Client: What is the target, and where does the binder sit?

Consultant: It is a four-helix bundle copper-binding protein. The site spans an acid-rich helical face and the C-terminal tail. All structures and binding outcomes here are computed predictions, not measurements.

Client: The target sequence is: MTTRPTAKENAKRFASVIQALQACEAACTHCATEFGKNGHAEAMARCIGVCTDCAEYCALTRKFLERNSEFAELLLEDCAEICSQCAEECDHHGQGHCSACATACRACLDACLKVAGVEAITAEPTVF

The starting nanobody is: QVQLQESGGGSVQPGGSLTLSCAASGYTFRTLWMGWFRQAPGKENEGVAAINKSDGSTTYADSVKGRFTISRDNAKDTVYLRMNSLKPEDTAIYYCASLVAIGPGYFYLLYWGQGTQVTVSS

Here is the predicted structure of the unmutated complex.
Amino acid sequence: MTTRPTAKENAKRFASVIQALQACEAACTHCATEFGKNGHAEAMARCIGVCTDCAEYCALTRKFLERNSEFAELLLEDCAEICSQCAEECDHHGQGHCSACATACRACLDACLKVAGVEAITAEPTVF
Amino acid sequence: QVQLQESGGGSVQPGGSLTLSCAASGYTFRTLWMGWFRQAPGKENEGVAAINKSDGSTTYADSVKGRFTISRDNAKDTVYLRMNSLKPEDTAIYYCASLVAIGPGYFYLLYWGQGTQVTVSS
């Protein structure tokens, strides 16, 4: 019954998550770069590292989705977790680029989990 | 796939104690946050407690603060919920969950187990 989606059908289905991945990549790259410039590299080492890893993983996930890689969907949950940890780390810092990074990472993880089908099981965050 | 196995549920009298355990396994994805949510009959899911397995940070629902304690044993990939001073209002099915944090005290539930029943009654 079900046929495998074409590259064109997947590009349309993935348009929103690809845009979120691009924005997250850009925001995380900017965040890591700004901390490196100001001589706070040791104090911000975890933030720089997590933002760098998040940017690289978002770029990889975006490239896989853009090529309609058969493995693209395997990356989505891991990408969401990395974005979640990046956003939590950015919350510890009060600069505007940190706030923008946290916002972009949270939009990105939400988009990734929706495509991965997590929404079908639990659509809304649980407040503790 | 991530597998979550809850255990330790049962029936207790008000004021009693129980400890729930959750063993996690699987190859594909492990979140740093794990926790417990519960569902009483006719009610929506309620988050109970969560722990960050990396740094030990915890968060608790207001209704259980001071009575419940979440802890971890990373070597066993196991999370525990120690429940003291149990009340009839704590009666529910308790689910262990793999959590994706989306803000302080705010999570998506990614995977969860089949649940374990906790009943608190005279």

Numbering runs sequentially along each chain, not by an antibody scheme. The first candidate changes the binder's F to Y at position 29, L to S at 99 and G to A at 105. How does it fare?

Consultant: It brings a large predicted loss, with no reliable pose. Binder L99 originally rests against target F128, and binder G105 bonds to that residue backbone to backbone. Disturbing this grip may matter, but the substitutions cannot be separated.

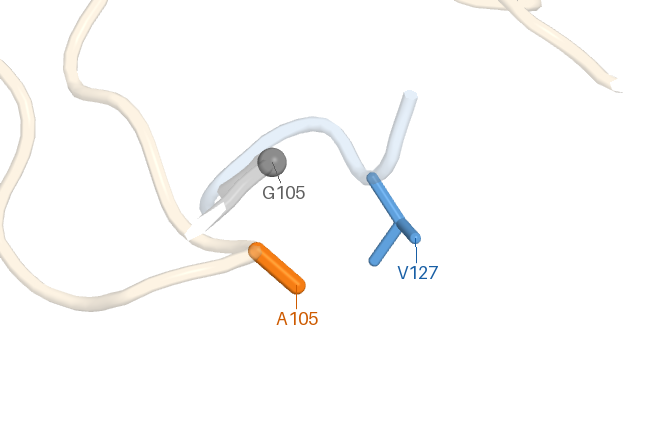
G to A at 105, overlaid on the earlier pose near target V127, with the old side chain gray, the new one orange and the target blue. The close-ups each come from a single predicted structure, whose polar contacts are dashed; the discussion ignores those that don't recur across predictions.

Client: What about I to A at position 102, in CDR3?

Consultant: Predicted affinity rises, and this becomes the working design. Alanine keeps touching target P125 but gives up target L109 and a backbone hydrogen bond to target R106. Binder R30 gains a salt bridge with target D78, so less bulk may let the nanobody settle differently.

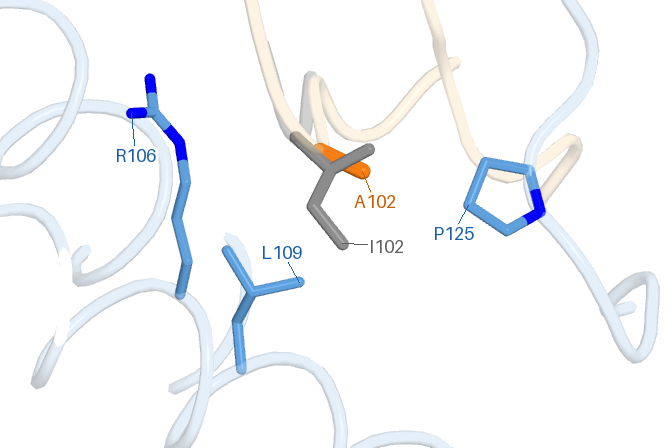
I to A at 102, with target R106, L109 and P125.

Client: And G to Y at position 103, P to Y at 104 and L to K at 110?

Consultant: The modelled interface deteriorates sharply, leaving no dependable pose. The glycine and proline only graze the target and may instead shape CDR3, while the leucine contacts target I121. Added bulk or a charge against that hydrophobic residue could be responsible.

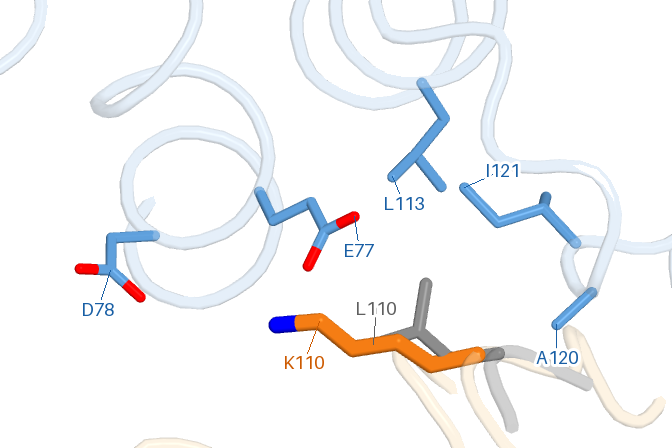
L to K at 110, overlaid on the earlier pose near target E77, L113 and I121.

Client: Y to R at position 27, L to K at 99 and A to S at 102?

Consultant: That is a predicted loss. Lysine still meets target F128, and serine trades target P125 for L109 and a hydrogen bond to D110. Position 27 makes no lasting contact either way. The pose moves, breaking backbone bonds to target T126 and F128, which may outweigh the additions.

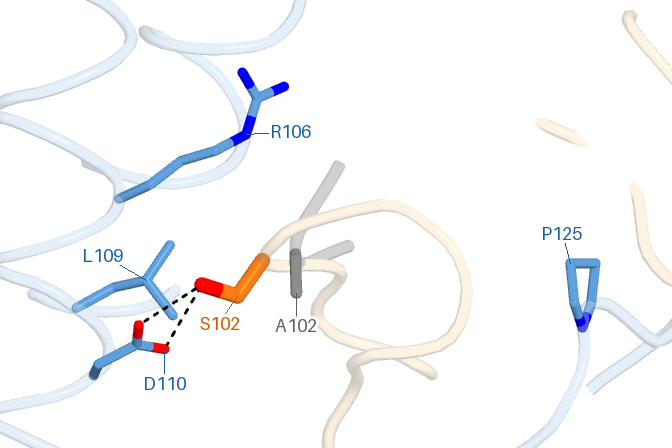
A to S at 102, with target L109, D110 and P125.

Client: L to P at position 32, in CDR1?

Consultant: Predicted affinity holds level, so the working design stays. Proline touches target E81 and Q85 but cannot donate leucine's backbone hydrogen bond to E81. Contacts with target T122 also go, apparently at little net cost.

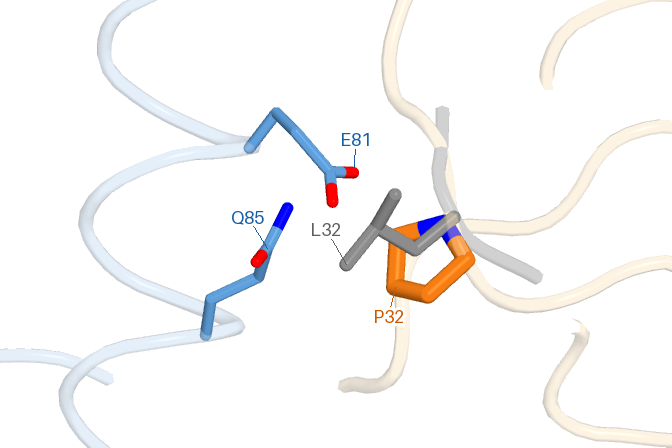
L to P at 32, with target E81 and Q85.

Client: L to P at position 110?

Consultant: The prediction is essentially unchanged, and proline is not kept. It leans on target V118 where leucine meets I121, plausibly exchanging one hydrophobic contact for another.

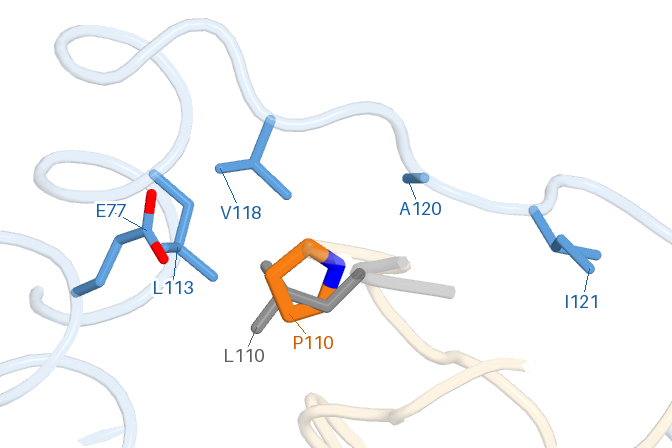
L to P at 110, with target V118 and I121.

Client: Y to D at position 27, L to R at 32 and A to I at 101?

Consultant: The modelled interface improves, and all three enter the working design. Arginine keeps the contact with target Q85 and forms a salt bridge with E88, despite the like charge of target R46 nearby. Isoleucine loses alanine's backbone bond to target S84, and aspartate has no stable partner. As the pose shifts, binder N52 also bonds to E88. The charge pairing is a plausible contributor, though this candidate doesn't isolate it.

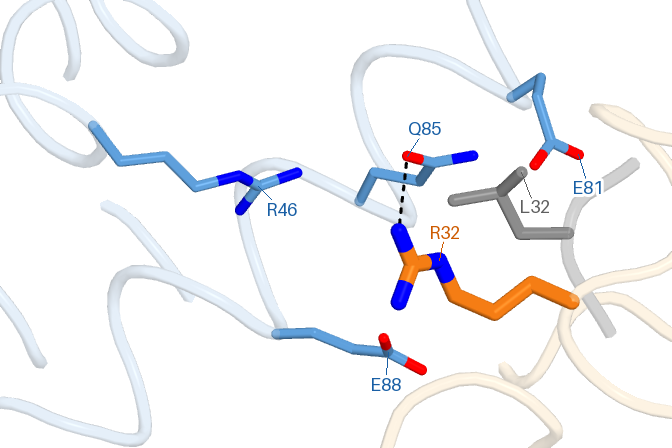
L to R at 32, with target R46, Q85 and E88.

Client: N to D at position 52, T to I at 59 and Y to T at 108?

Consultant: Predicted affinity falls steeply, and no convincing pose emerges. Aspartate would put a negative charge beside target E88. Threonine at 108 probably cannot replace a tyrosine that bonds to target D110 and covers L113 and V118 through A120. The substitution at 59 also alters a contact with target F128, so the cause is unresolved.

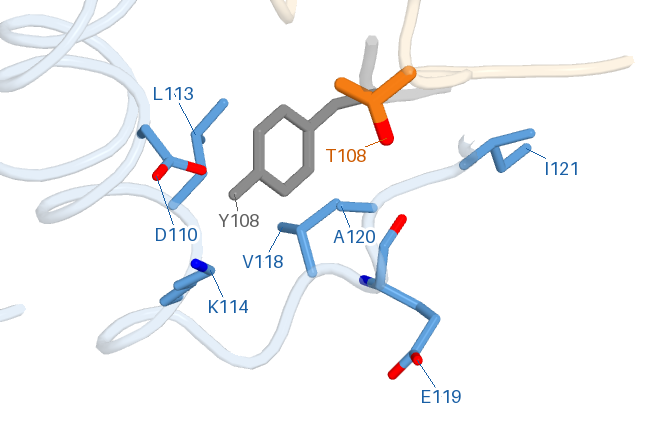
Y to T at 108, overlaid on the earlier pose near target D110, L113 and V118.

Client: L to E at position 99, F to T at 107 and L to A at 110?

Consultant: A large predicted loss follows, without a trustworthy pose. The original side chains cover target F128, I121, L113 and V118 between them. Making them charged or smaller probably strips away hydrophobic packing.

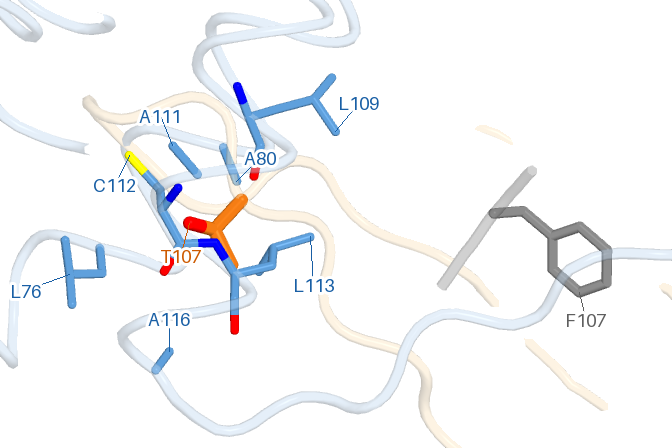
F to T at 107, overlaid on the earlier pose, with target A80, L109 and L113.

Client: T to P at position 59, I to T at 101 and Y to W at 106?

Consultant: The modelled interface deteriorates. Residue 101 regains the backbone bond to target S84, but proline leaves target F128. Tryptophan lies against target A120 and T122, without tyrosine's hydrogen bonds to D110 and K114. Those missing polar links may matter, though the pose also moves.

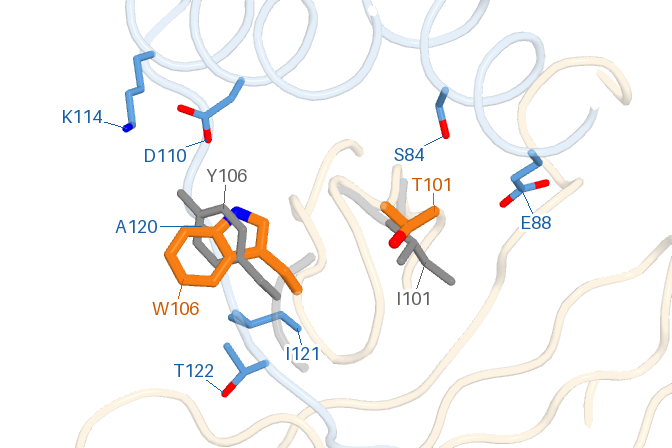
Y to W at 106 and I to T at 101, with target S84, D110, K114 and A120.

Client: F to I at position 29, A to Y at 50 and Y to R at 106?

Consultant: These give a predicted gain and are carried into the working design. Residue 29 exchanges contact with target E81 for a backbone bond to Q85. Tyrosine at 50, in CDR2, reaches target V127 as well as F128. Arginine replaces the old hydrogen bonds with a salt bridge to target D110, and binder I101 bonds to target S84. Both charge pairing and fuller tail coverage could contribute.

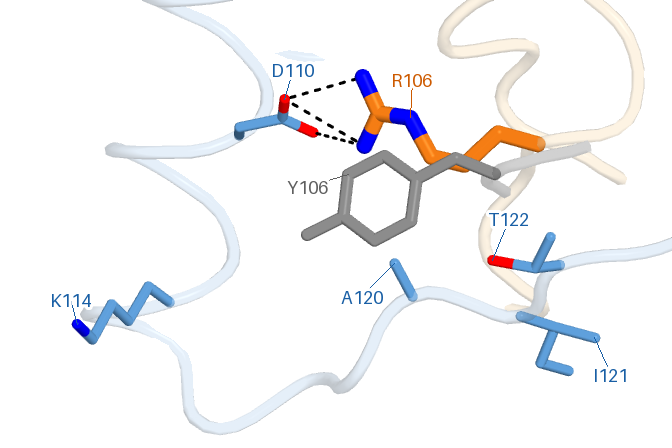
Y to R at 106, with target D110, K114 and A120.

Client: I to Q at position 101, F to N at 107 and Y to D at 108?

Consultant: Predicted affinity falls drastically, and the pose becomes uncertain. Polar side chains replace those covering target F128, I121 and L113. Aspartate might also repel target D110, the tyrosine's hydrogen-bond partner.

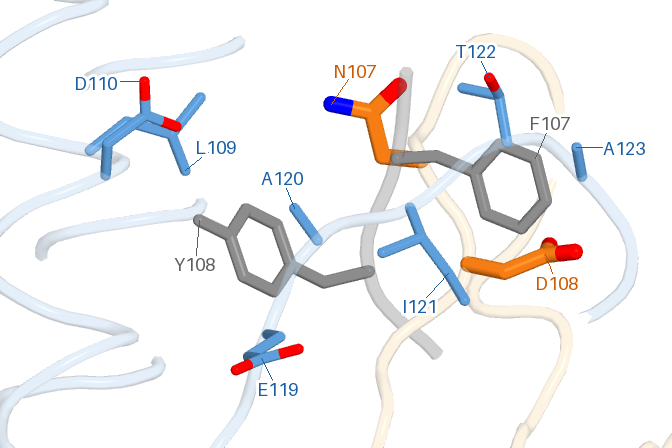
Y to D at 108 and F to N at 107, with target L109, D110 and I121.

Client: Y to N at position 50, Y to L at 108 and L to F at 109?

Consultant: The modelled interface deteriorates badly, and the pose shifts. Asparagine lets go of target V127 and F128. Leucine retains only target A120 from tyrosine's broad footprint, while phenylalanine still meets target I121. Losing both tyrosines seems the likelier cause.

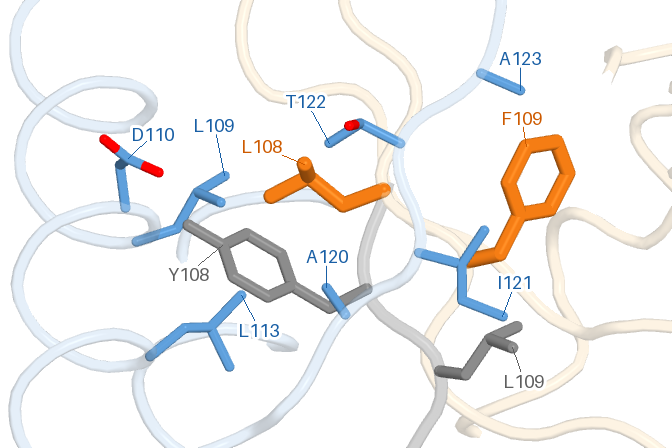
Y to L at 108 and L to F at 109, with target D110, L113, A120 and I121.

Client: R to Y at position 32?

Consultant: Predicted affinity falls. Tyrosine touches target Q85 but loses the salt bridge to E88, and binder I29 loses its bond to Q85. Binder R30 gains a salt bridge with target E77, apparently not enough to compensate. This lone substitution supports arginine's value here.

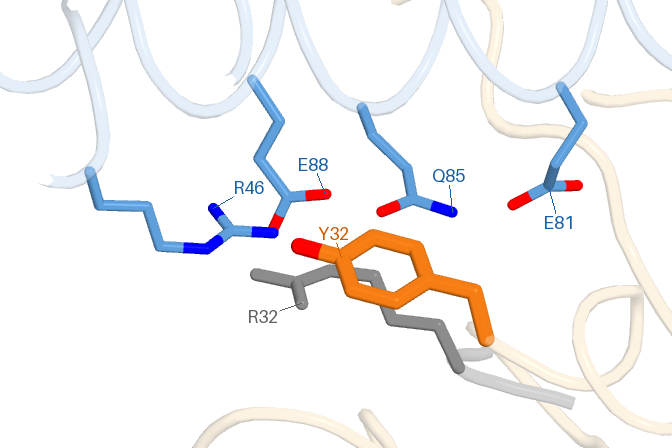
R to Y at 32, with target R46, Q85 and E88.

Client: T to N at position 59?

Consultant: There is no appreciable predicted change, so threonine stays. Asparagine still touches target V127 without bonding to its backbone, suggesting that bond is dispensable.

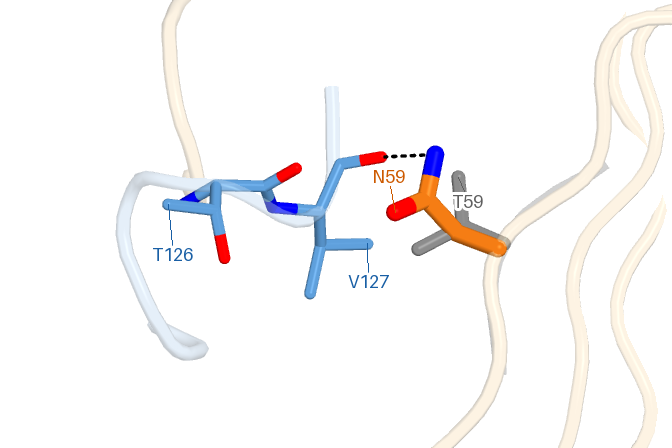
T to N at 59, with target T126 and V127.

Client: Which design is best overall?

Consultant: The working design, with D27, I29, R32, Y50, I101, A102 and R106 as its substitutions. Its modelled interface is confident and far better than the starting one.

Its sequence is: QVQLQESGGGSVQPGGSLTLSCAASGDTIRTRWMGWFRQAPGKENEGVAYINKSDGSTTYADSVKGRFTISRDNAKDTVYLRMNSLKPEDTAIYYCASLVIAGPGRFYLLYWGQGTQVTVSS

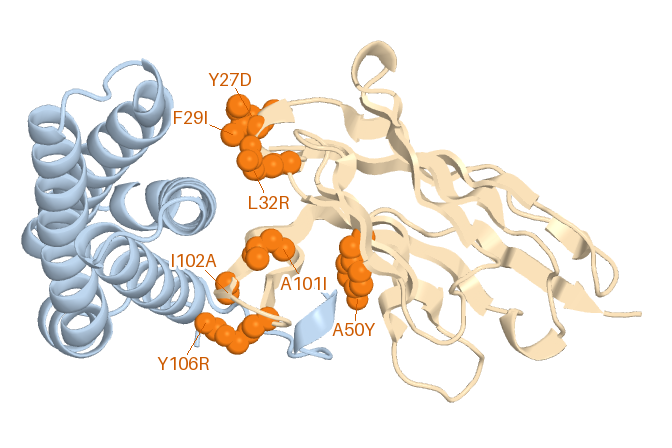
The final complex, with the target pale blue, the binder pale orange and substituted side chains as orange spheres.

Client: So what does this target want?

Consultant: The predictions favor positive or hydrogen-bonding side chains facing its acids: binder R30 at target D78, binder R32, W33 and N52 at target E88, and binder R106 at target D110. They favor hydrophobic cover for the tail, with binder Y50, L99, I101 and F107 around target F128, and binder Y108 spanning target L113 to A120 while bonding to D110. Position 102 does better with alanine than isoleucine, while 59 and 110 tolerate some change. They argue against acids beside target E88 or D110, and against small or polar replacements at binder 99, 107 and 108, though those warnings rest on combined substitutions.